# Pairing a minibinder with a strand edge of a YgiT-type zinc finger protein

An exposed β-strand offers backbone hydrogen bonds to a partner strand, but the partner's side chains must also suit whatever surrounds it. On this target, a bacterial YgiT-type zinc finger domain-containing protein, aromatic and aliphatic side chains lay among acidic ones, flanked by a loop and a helix. The problem for a 63-residue minibinder was to cover the nonpolar surface while accommodating the charges beside it. All structures and outcomes here were predicted by computation, and none was measured experimentally.

Target sequence: MTDQEQCAFCGNTHLTAKTTRYLHQAQGEMLIVEHVPCIECDFCGEQYFDVQVLKQIEADHQAINEHRKQPARFVKVAVDEFRAA

Starting binder sequence: HKQQITDELAAALARAEGPAVHIFARRNKKGRRTYDFFVSKRATARERRRIYLTYKIVQKLLQ

This is the structural model for those sequences.
């Protein structure tokens, strides 16, 4: 296998390293992680995250839930029910 | 043999999971070809599980 320098989704060769907001969600629990490194396709906008980065996020979320790590802050999220007319 | 198996696993993953994964080749500390796997933001839990399992196998084979 040679180095894969084309976007896996659209085939475009222009990928840019960026940071982005990542929402991690498991079993009804949510964590927002700011400034997560990714690579983004300049053409289609698809973002890709290193497996090691994602594993770190999973570990951090578990540590927060087990009170071994304090998150930077909390936000309130509204929850609503769909009601047909 | 391990290098060939590793190359075949990465290629098979790219074919099986298409847009869910982006794979980069690099050299590790021993000078052997290894792979960094990048997971699409849109990857499903099933796709992520397969990608993670393949990654673990590849890393074990090259260490």
């Amino acid at each position: 296998m040679t180095d894969q320098e084309q976007c896996a989704f659209c085939g475009n060769t222009h990928l840019t390293a960026k940071t982005t907001r990542y929402l991690h969600q498991a079993q009804g629990e949510m964590l927002i992680v700011e400034h997560v490194p990714c690579i983004e396709c300049d053409f289609c906008g698809e973002q890709y995250f290193d497996v090691q980065v994602l594993k770190q996020i999973e570990a951090d979320h578990q540590a927060i839930n087990e009170h071994r790590k304090q998150p930077a802050r909390f936000v309130k999220v509204a929850v609503d029910e769909f009601r047909a007319a | 043999h391990k290098q060939q198996i590793t190359d075949e696993l990465a290629a098979a993953l790219a074919r099986a999971e298409g847009p869910a994964v982006h794979i980069f080749a690099r050299r590790n500390k021993k000078g052997r070809r290894t792979y960094d796997f990048f997971v699409s933001k849109r990857a499903t839990a099933r796709e992520r599980r397969r990608i993670y399992l393949t990654y673990k196998i590849v890393q074990k084979l090259l260490q």

In the starting model, F37, V39 and K41, along binder strand 2 and the following loop, made backbone hydrogen bonds with target V51, F49 and Q47, respectively. Binder strand 1 met the target's N-terminal loop, and binder helix 2 met the target helix. Each step was compared with the current lead, initially this starting design.

## The binder strands and their surroundings

Step 1 was I23P, in binder strand 1, and this variant was predicted to be a far weaker binder than the current lead. I23 had no steady contact with the target, yet with proline the complex could not be modelled reliably. Proline lacks an amide hydrogen and restricts the backbone, so it probably disrupted the binder's own sheet. The replacement was dropped.

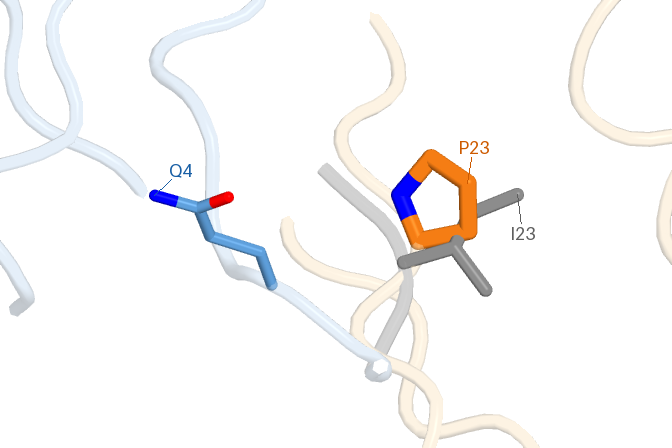
Close-up of I23P near target Q4, with the old side chain in gray, the new one in orange and target residues in blue. Throughout, dashed lines are the polar contacts of just the one model drawn; a bond that most other predictions lack is treated as absent in the text.

Step 2 introduced K41F in the loop after binder strand 2, and the computed verdict was severe impairment. Besides its backbone pairing, K41 had made a further hydrogen bond to target Q47 and rested against target Q47 and F49. The variant gave no dependable placement on the target. A rigid ring may have fitted poorly where a flexible chain had lain, and lysine stayed.

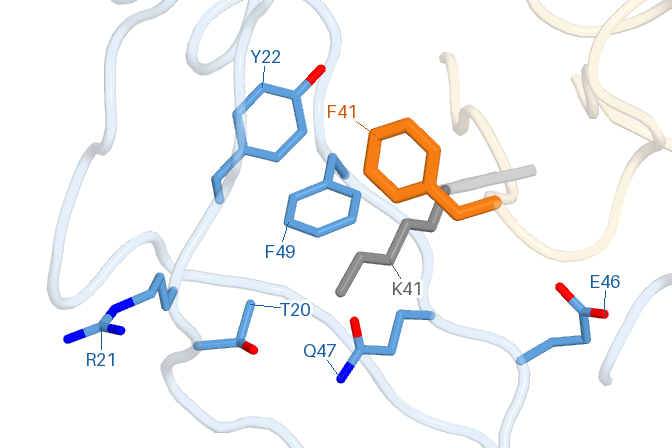
K41F with nearby target residues, including E46, Q47 and F49.

Step 3 tested K41Q, which came out behind the current lead in the prediction. Glutamine kept the backbone bond and packing with target Q47 but lost the additional hydrogen bond and the contact with target F49. Elsewhere, binder Y52 gained contact with target E58. Lysine, again retained, may have had the right combination of length and flexibility to lie along that aromatic ring.

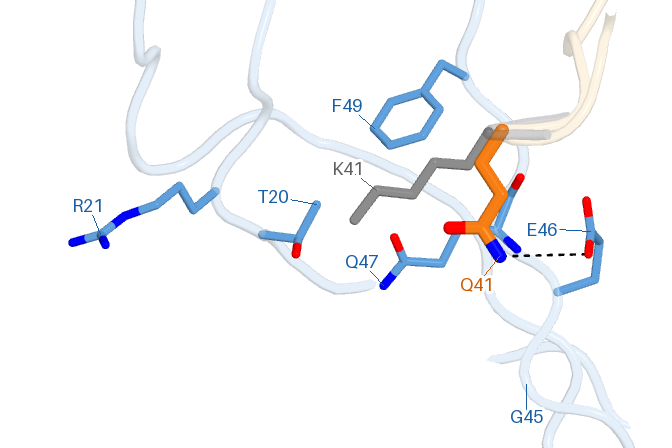
K41Q with nearby target residues, including E46, Q47 and F49.

Step 4 installed I51L in binder helix 2, giving a far inferior predicted binder. Binder I51 had only grazed target V51, and the leucine variant had no trustworthy bound arrangement. So small a contact did not explain the loss, although the shifted branch point might have disturbed packing within the binder. Isoleucine was kept.

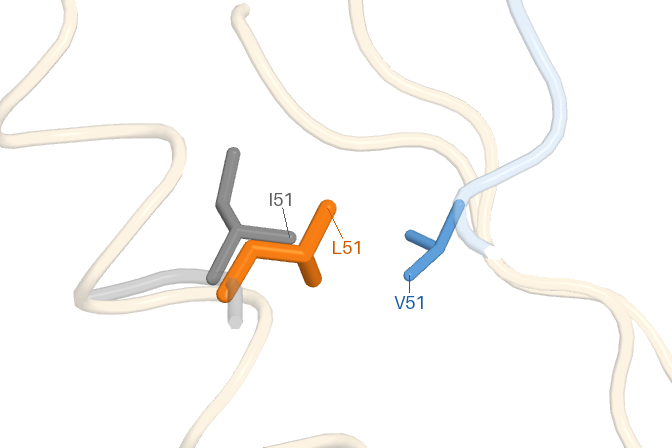
Binder replacement I51L beside target V51.

With V39W in place in strand 2 at step 5, modelled binding was far weaker than for the current lead. Binder V39 had paired with the backbone of target F49 and nestled against target L54. The variant could not be positioned with confidence and was discarded. The indole was plausibly too large for this spot in the middle of the paired strand.

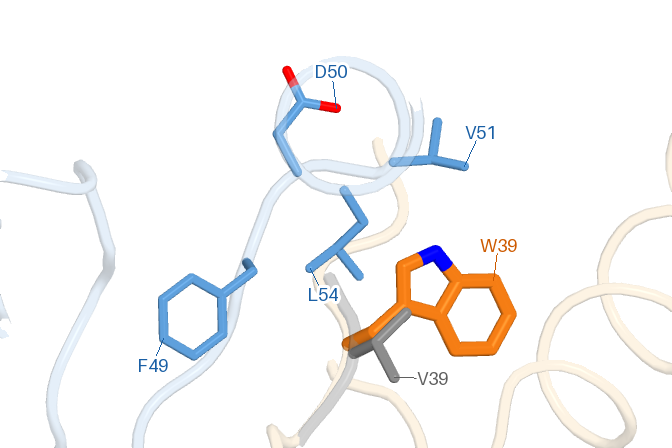
V39W with target F49, D50, V51 and L54.

Step 6 was V39Y, a variant also predicted to bind far more weakly. Again no reliable complex emerged in which to look for valine's contacts with target F49 and L54. Both aromatic replacements pointed to limited room, suited to a compact, β-branched residue that favors strand geometry. Valine remained.

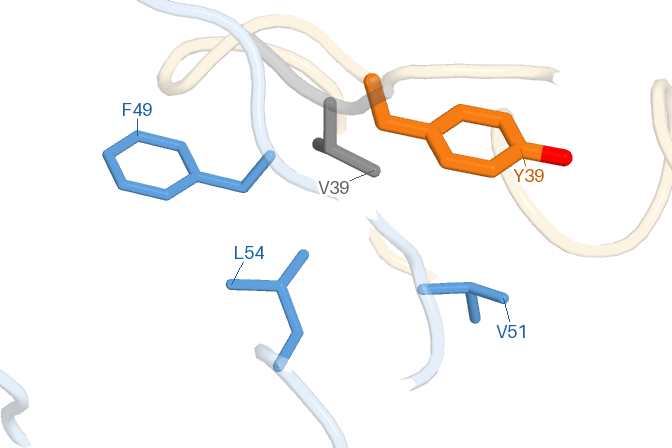
V39Y with target F49, V51 and L54.

Step 7 introduced F38H in binder strand 2, and the predicted verdict was impairment. Histidine touched the same target residues as phenylalanine: I39, Y48, F49 and D50. Since the partners were unchanged, the likely cause was a smaller, more polar ring, which costs more to strip of water against a largely nonpolar patch. F38 was retained.

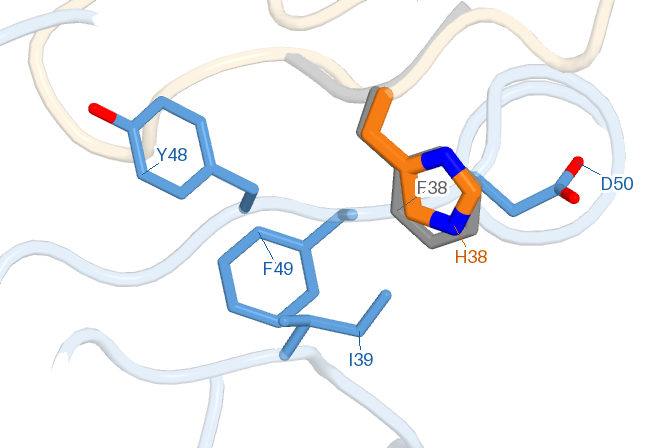
F38H with target I39, Y48, F49 and D50.

Step 8 tested F24N in binder strand 1, which was computed to be about level with the current lead. Phenylalanine had leaned on target I39, whereas asparagine touched and hydrogen-bonded to target E5. Binder H22 lost its packing with target C7 and A8, as did binder Y52 with target L54. The polar gain may have offset these losses, but the replacement was not adopted.

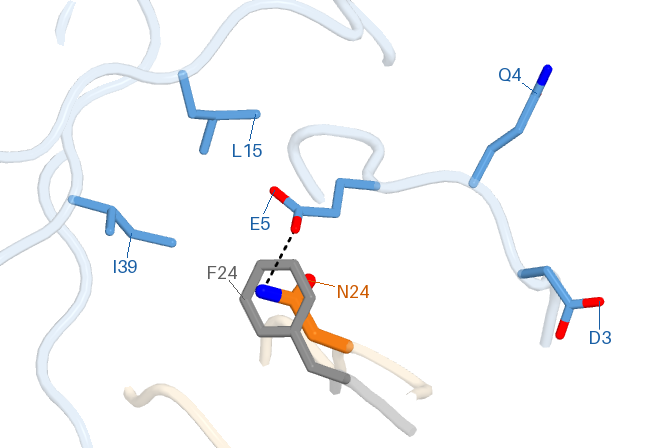
F24N with nearby target residues, including E5, L15 and I39.

Step 9 installed S40A in strand 2, yielding a roughly equivalent predicted binder. Serine had hydrogen-bonded to target E46 and touched target Y48, while alanine simply packed against both. Hydrogen bonds from binder K41 to target Q47 and from binder Y52 to target E58 also disappeared. These bonds seemed to bring little net benefit, perhaps because water could substitute. The current lead was unchanged.

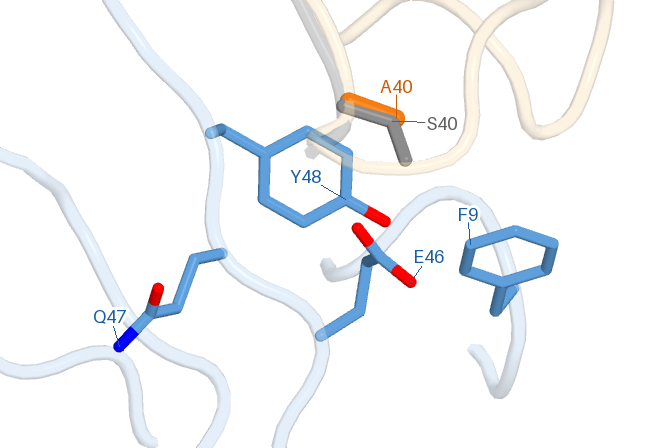
S40A with target F9, E46, Q47 and Y48.

## The binder helices

With K56D in place in helix 2 at step 10, predicted binding was stronger than for the current lead. Binder K56 had no consistent partner, but aspartate formed a salt bridge with target K55. Reversing the charge probably turned a mild repulsion into an attraction. K56D was carried forward.

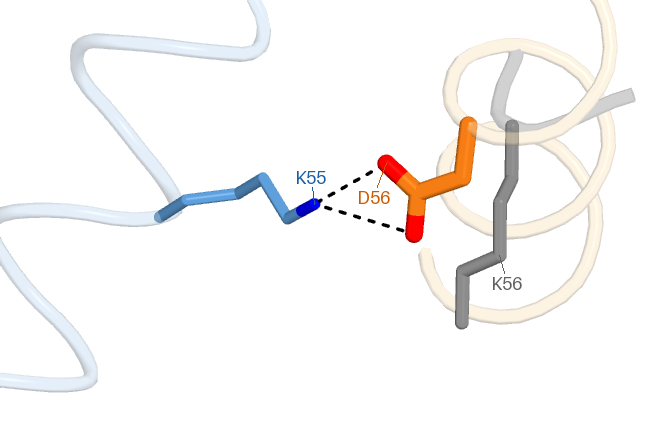
Binder replacement K56D beside target K55.

Step 11 was T6A in binder helix 1, a variant expected to bind more strongly than the current lead. Neither side chain had a steady target contact, and binder R42 lost its packing against target F9, so the contacts did not explain the gain. Alanine favors helices more than threonine does and may have steadied the fold. The current lead became T6A+K56D.

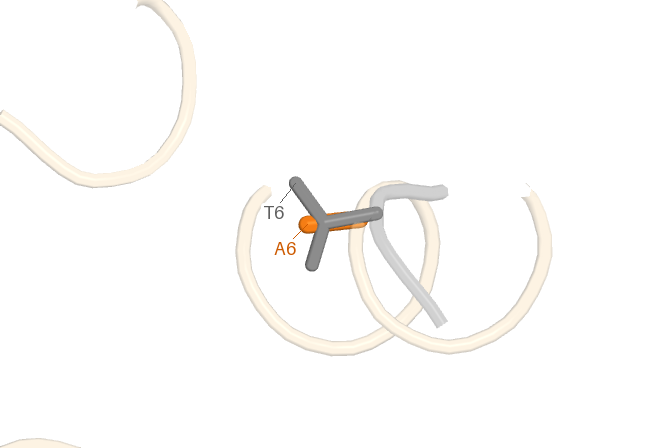
Binder replacement T6A, with no target residue close enough to be drawn.

## The binder sheet and adjoining loop

Step 12 introduced F24R in strand 1, and the computed verdict was improvement. In the current lead, binder F24 touched target E5 and I39. Arginine gave up target I39 but lay against target E5 and formed a salt bridge with it. Binder H22 also gained packing and a hydrogen bond with target E5, losing its contacts with target C7 and A8. Since neutral asparagine had reached the same glutamate without a gain, charge was the likely advantage, though that comparison involved an earlier lead. F24R was carried forward.

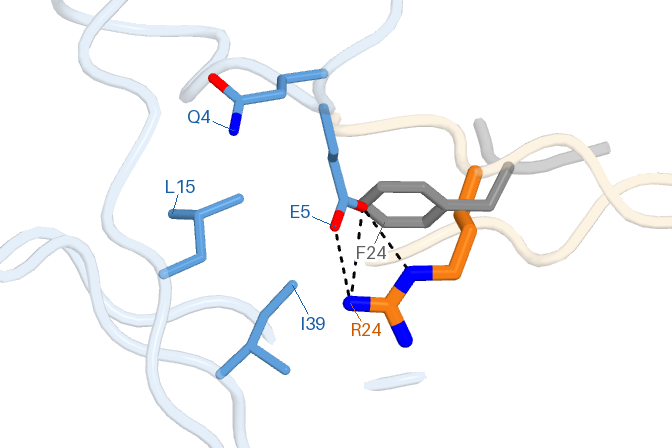
F24R with target Q4, E5, L15 and I39.

Step 13 tested R42Y in the loop after binder strand 2, and it was predicted to fall behind the current lead. Arginine had formed a salt bridge with target E46, which tyrosine merely touched. A neutral ring apparently could not make up for the lost charge pair, and R42 stayed.

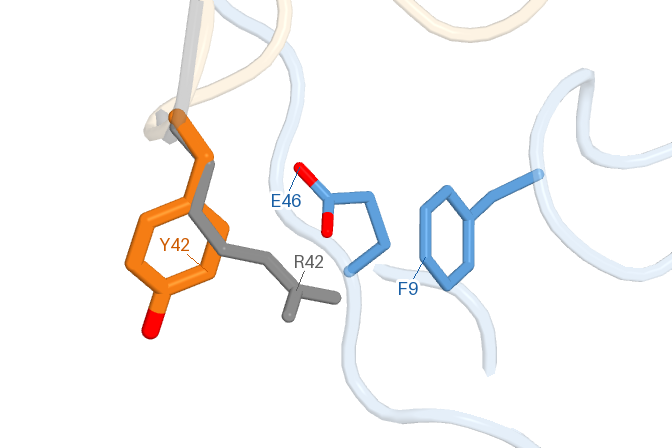
R42Y with target F9 and E46.

Step 14 installed V21W in strand 1, and the modelled binder proved far inferior. Both side chains only brushed target A8. Binder H22 lost its hydrogen bond to the backbone of target Q6, although binder F37 gained packing with target V51, and binder K41 and R42 gained backbone hydrogen bonds to target E46. These mixed changes did not clearly explain the loss, but the bulky ring may have distorted the sheet. Valine was kept.

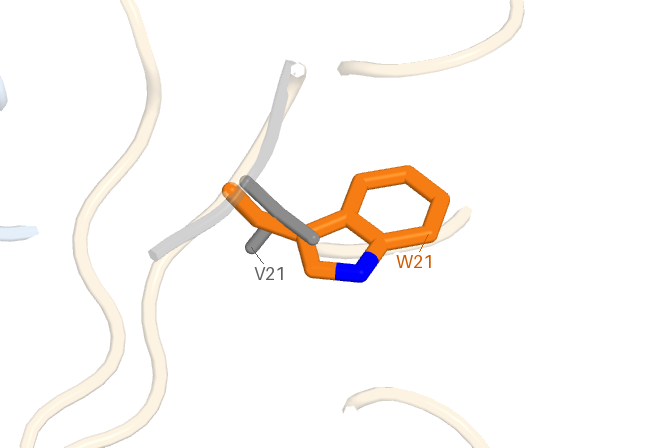
Binder replacement V21W, with no target residue near enough to appear.

With F37W in place in strand 2 at step 15, computed binding was far weaker than for the current lead. Tryptophan preserved the backbone bond with target V51 and added packing against it, while binder K41 gained contacts with target E46 and Q47. The added contacts left the outcome unexplained, with crowding inside the binder one possibility. The replacement was dropped.

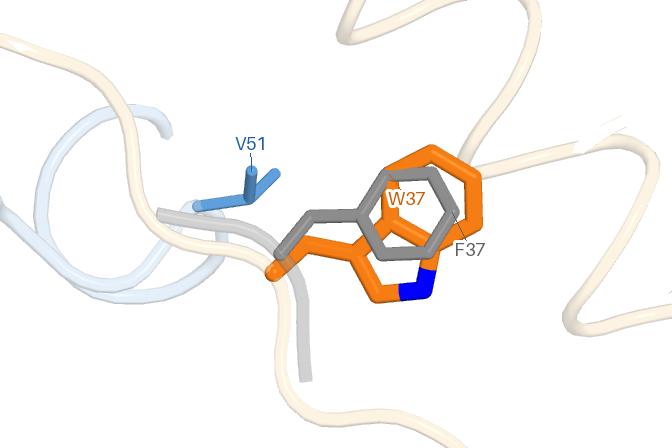
F37W beside target V51.

## The face of the target helix

Step 16 was Y52G in binder helix 2, a variant predicted to bind about as well as the current lead. Tyrosine had covered target V51, L54 and E58 and hydrogen-bonded to that glutamate. Glycine scarcely reached target V51, while binder K41 gained packing with target Q47. The tyrosine's contacts apparently contributed less than their extent suggested. Without a gain, Y52G was not adopted.

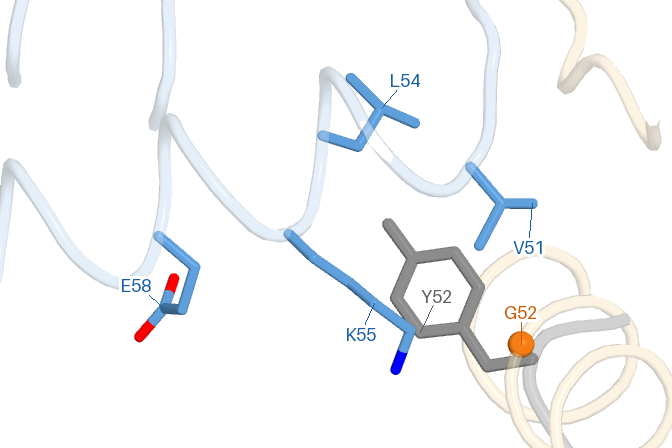
Binder replacement Y52G with target V51, L54, K55 and E58.

## The whole interface

The best design was T6A+F24R+K56D. It was predicted to bind far better than the start, and its interface was modelled with confidence.

Final binder sequence: HKQQIADELAAALARAEGPAVHIRARRNKKGRRTYDFFVSKRATARERRRIYLTYDIVQKLLQ

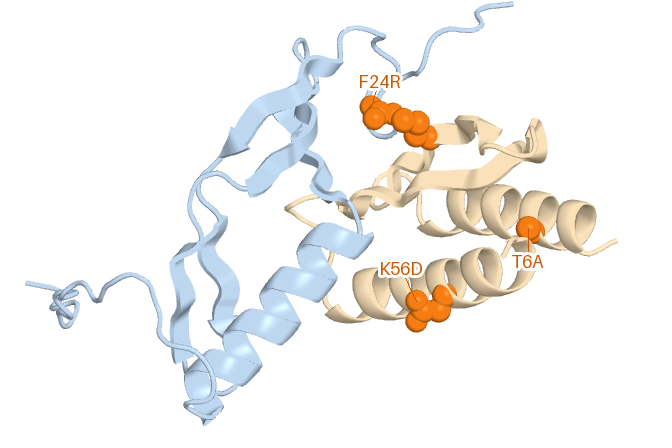
The final complex, with the target in pale blue, the binder in pale orange and side chains that differ from the start as orange spheres.

The predictions favored backbone pairing through binder positions 37, 39 and 41, with a nonpolar ring at 38, compact valine at 39 and long, flexible lysine at 41. Around that core they favored complementary charges: binder R24 for target E5, binder R42 for target E46 and binder D56 for target K55. Alanine was preferred to threonine at binder position 6, away from the interface, while binder S40 and Y52 could each be trimmed with little effect.

Within the binder, the predictions disfavored proline at 23, larger aromatic side chains at 21, 37 and 39, histidine at 38, and the neutral replacements tried at 41 and 42. They also favored preserving V21, I23 and I51, which hardly met the target but may have held the binding surface in shape.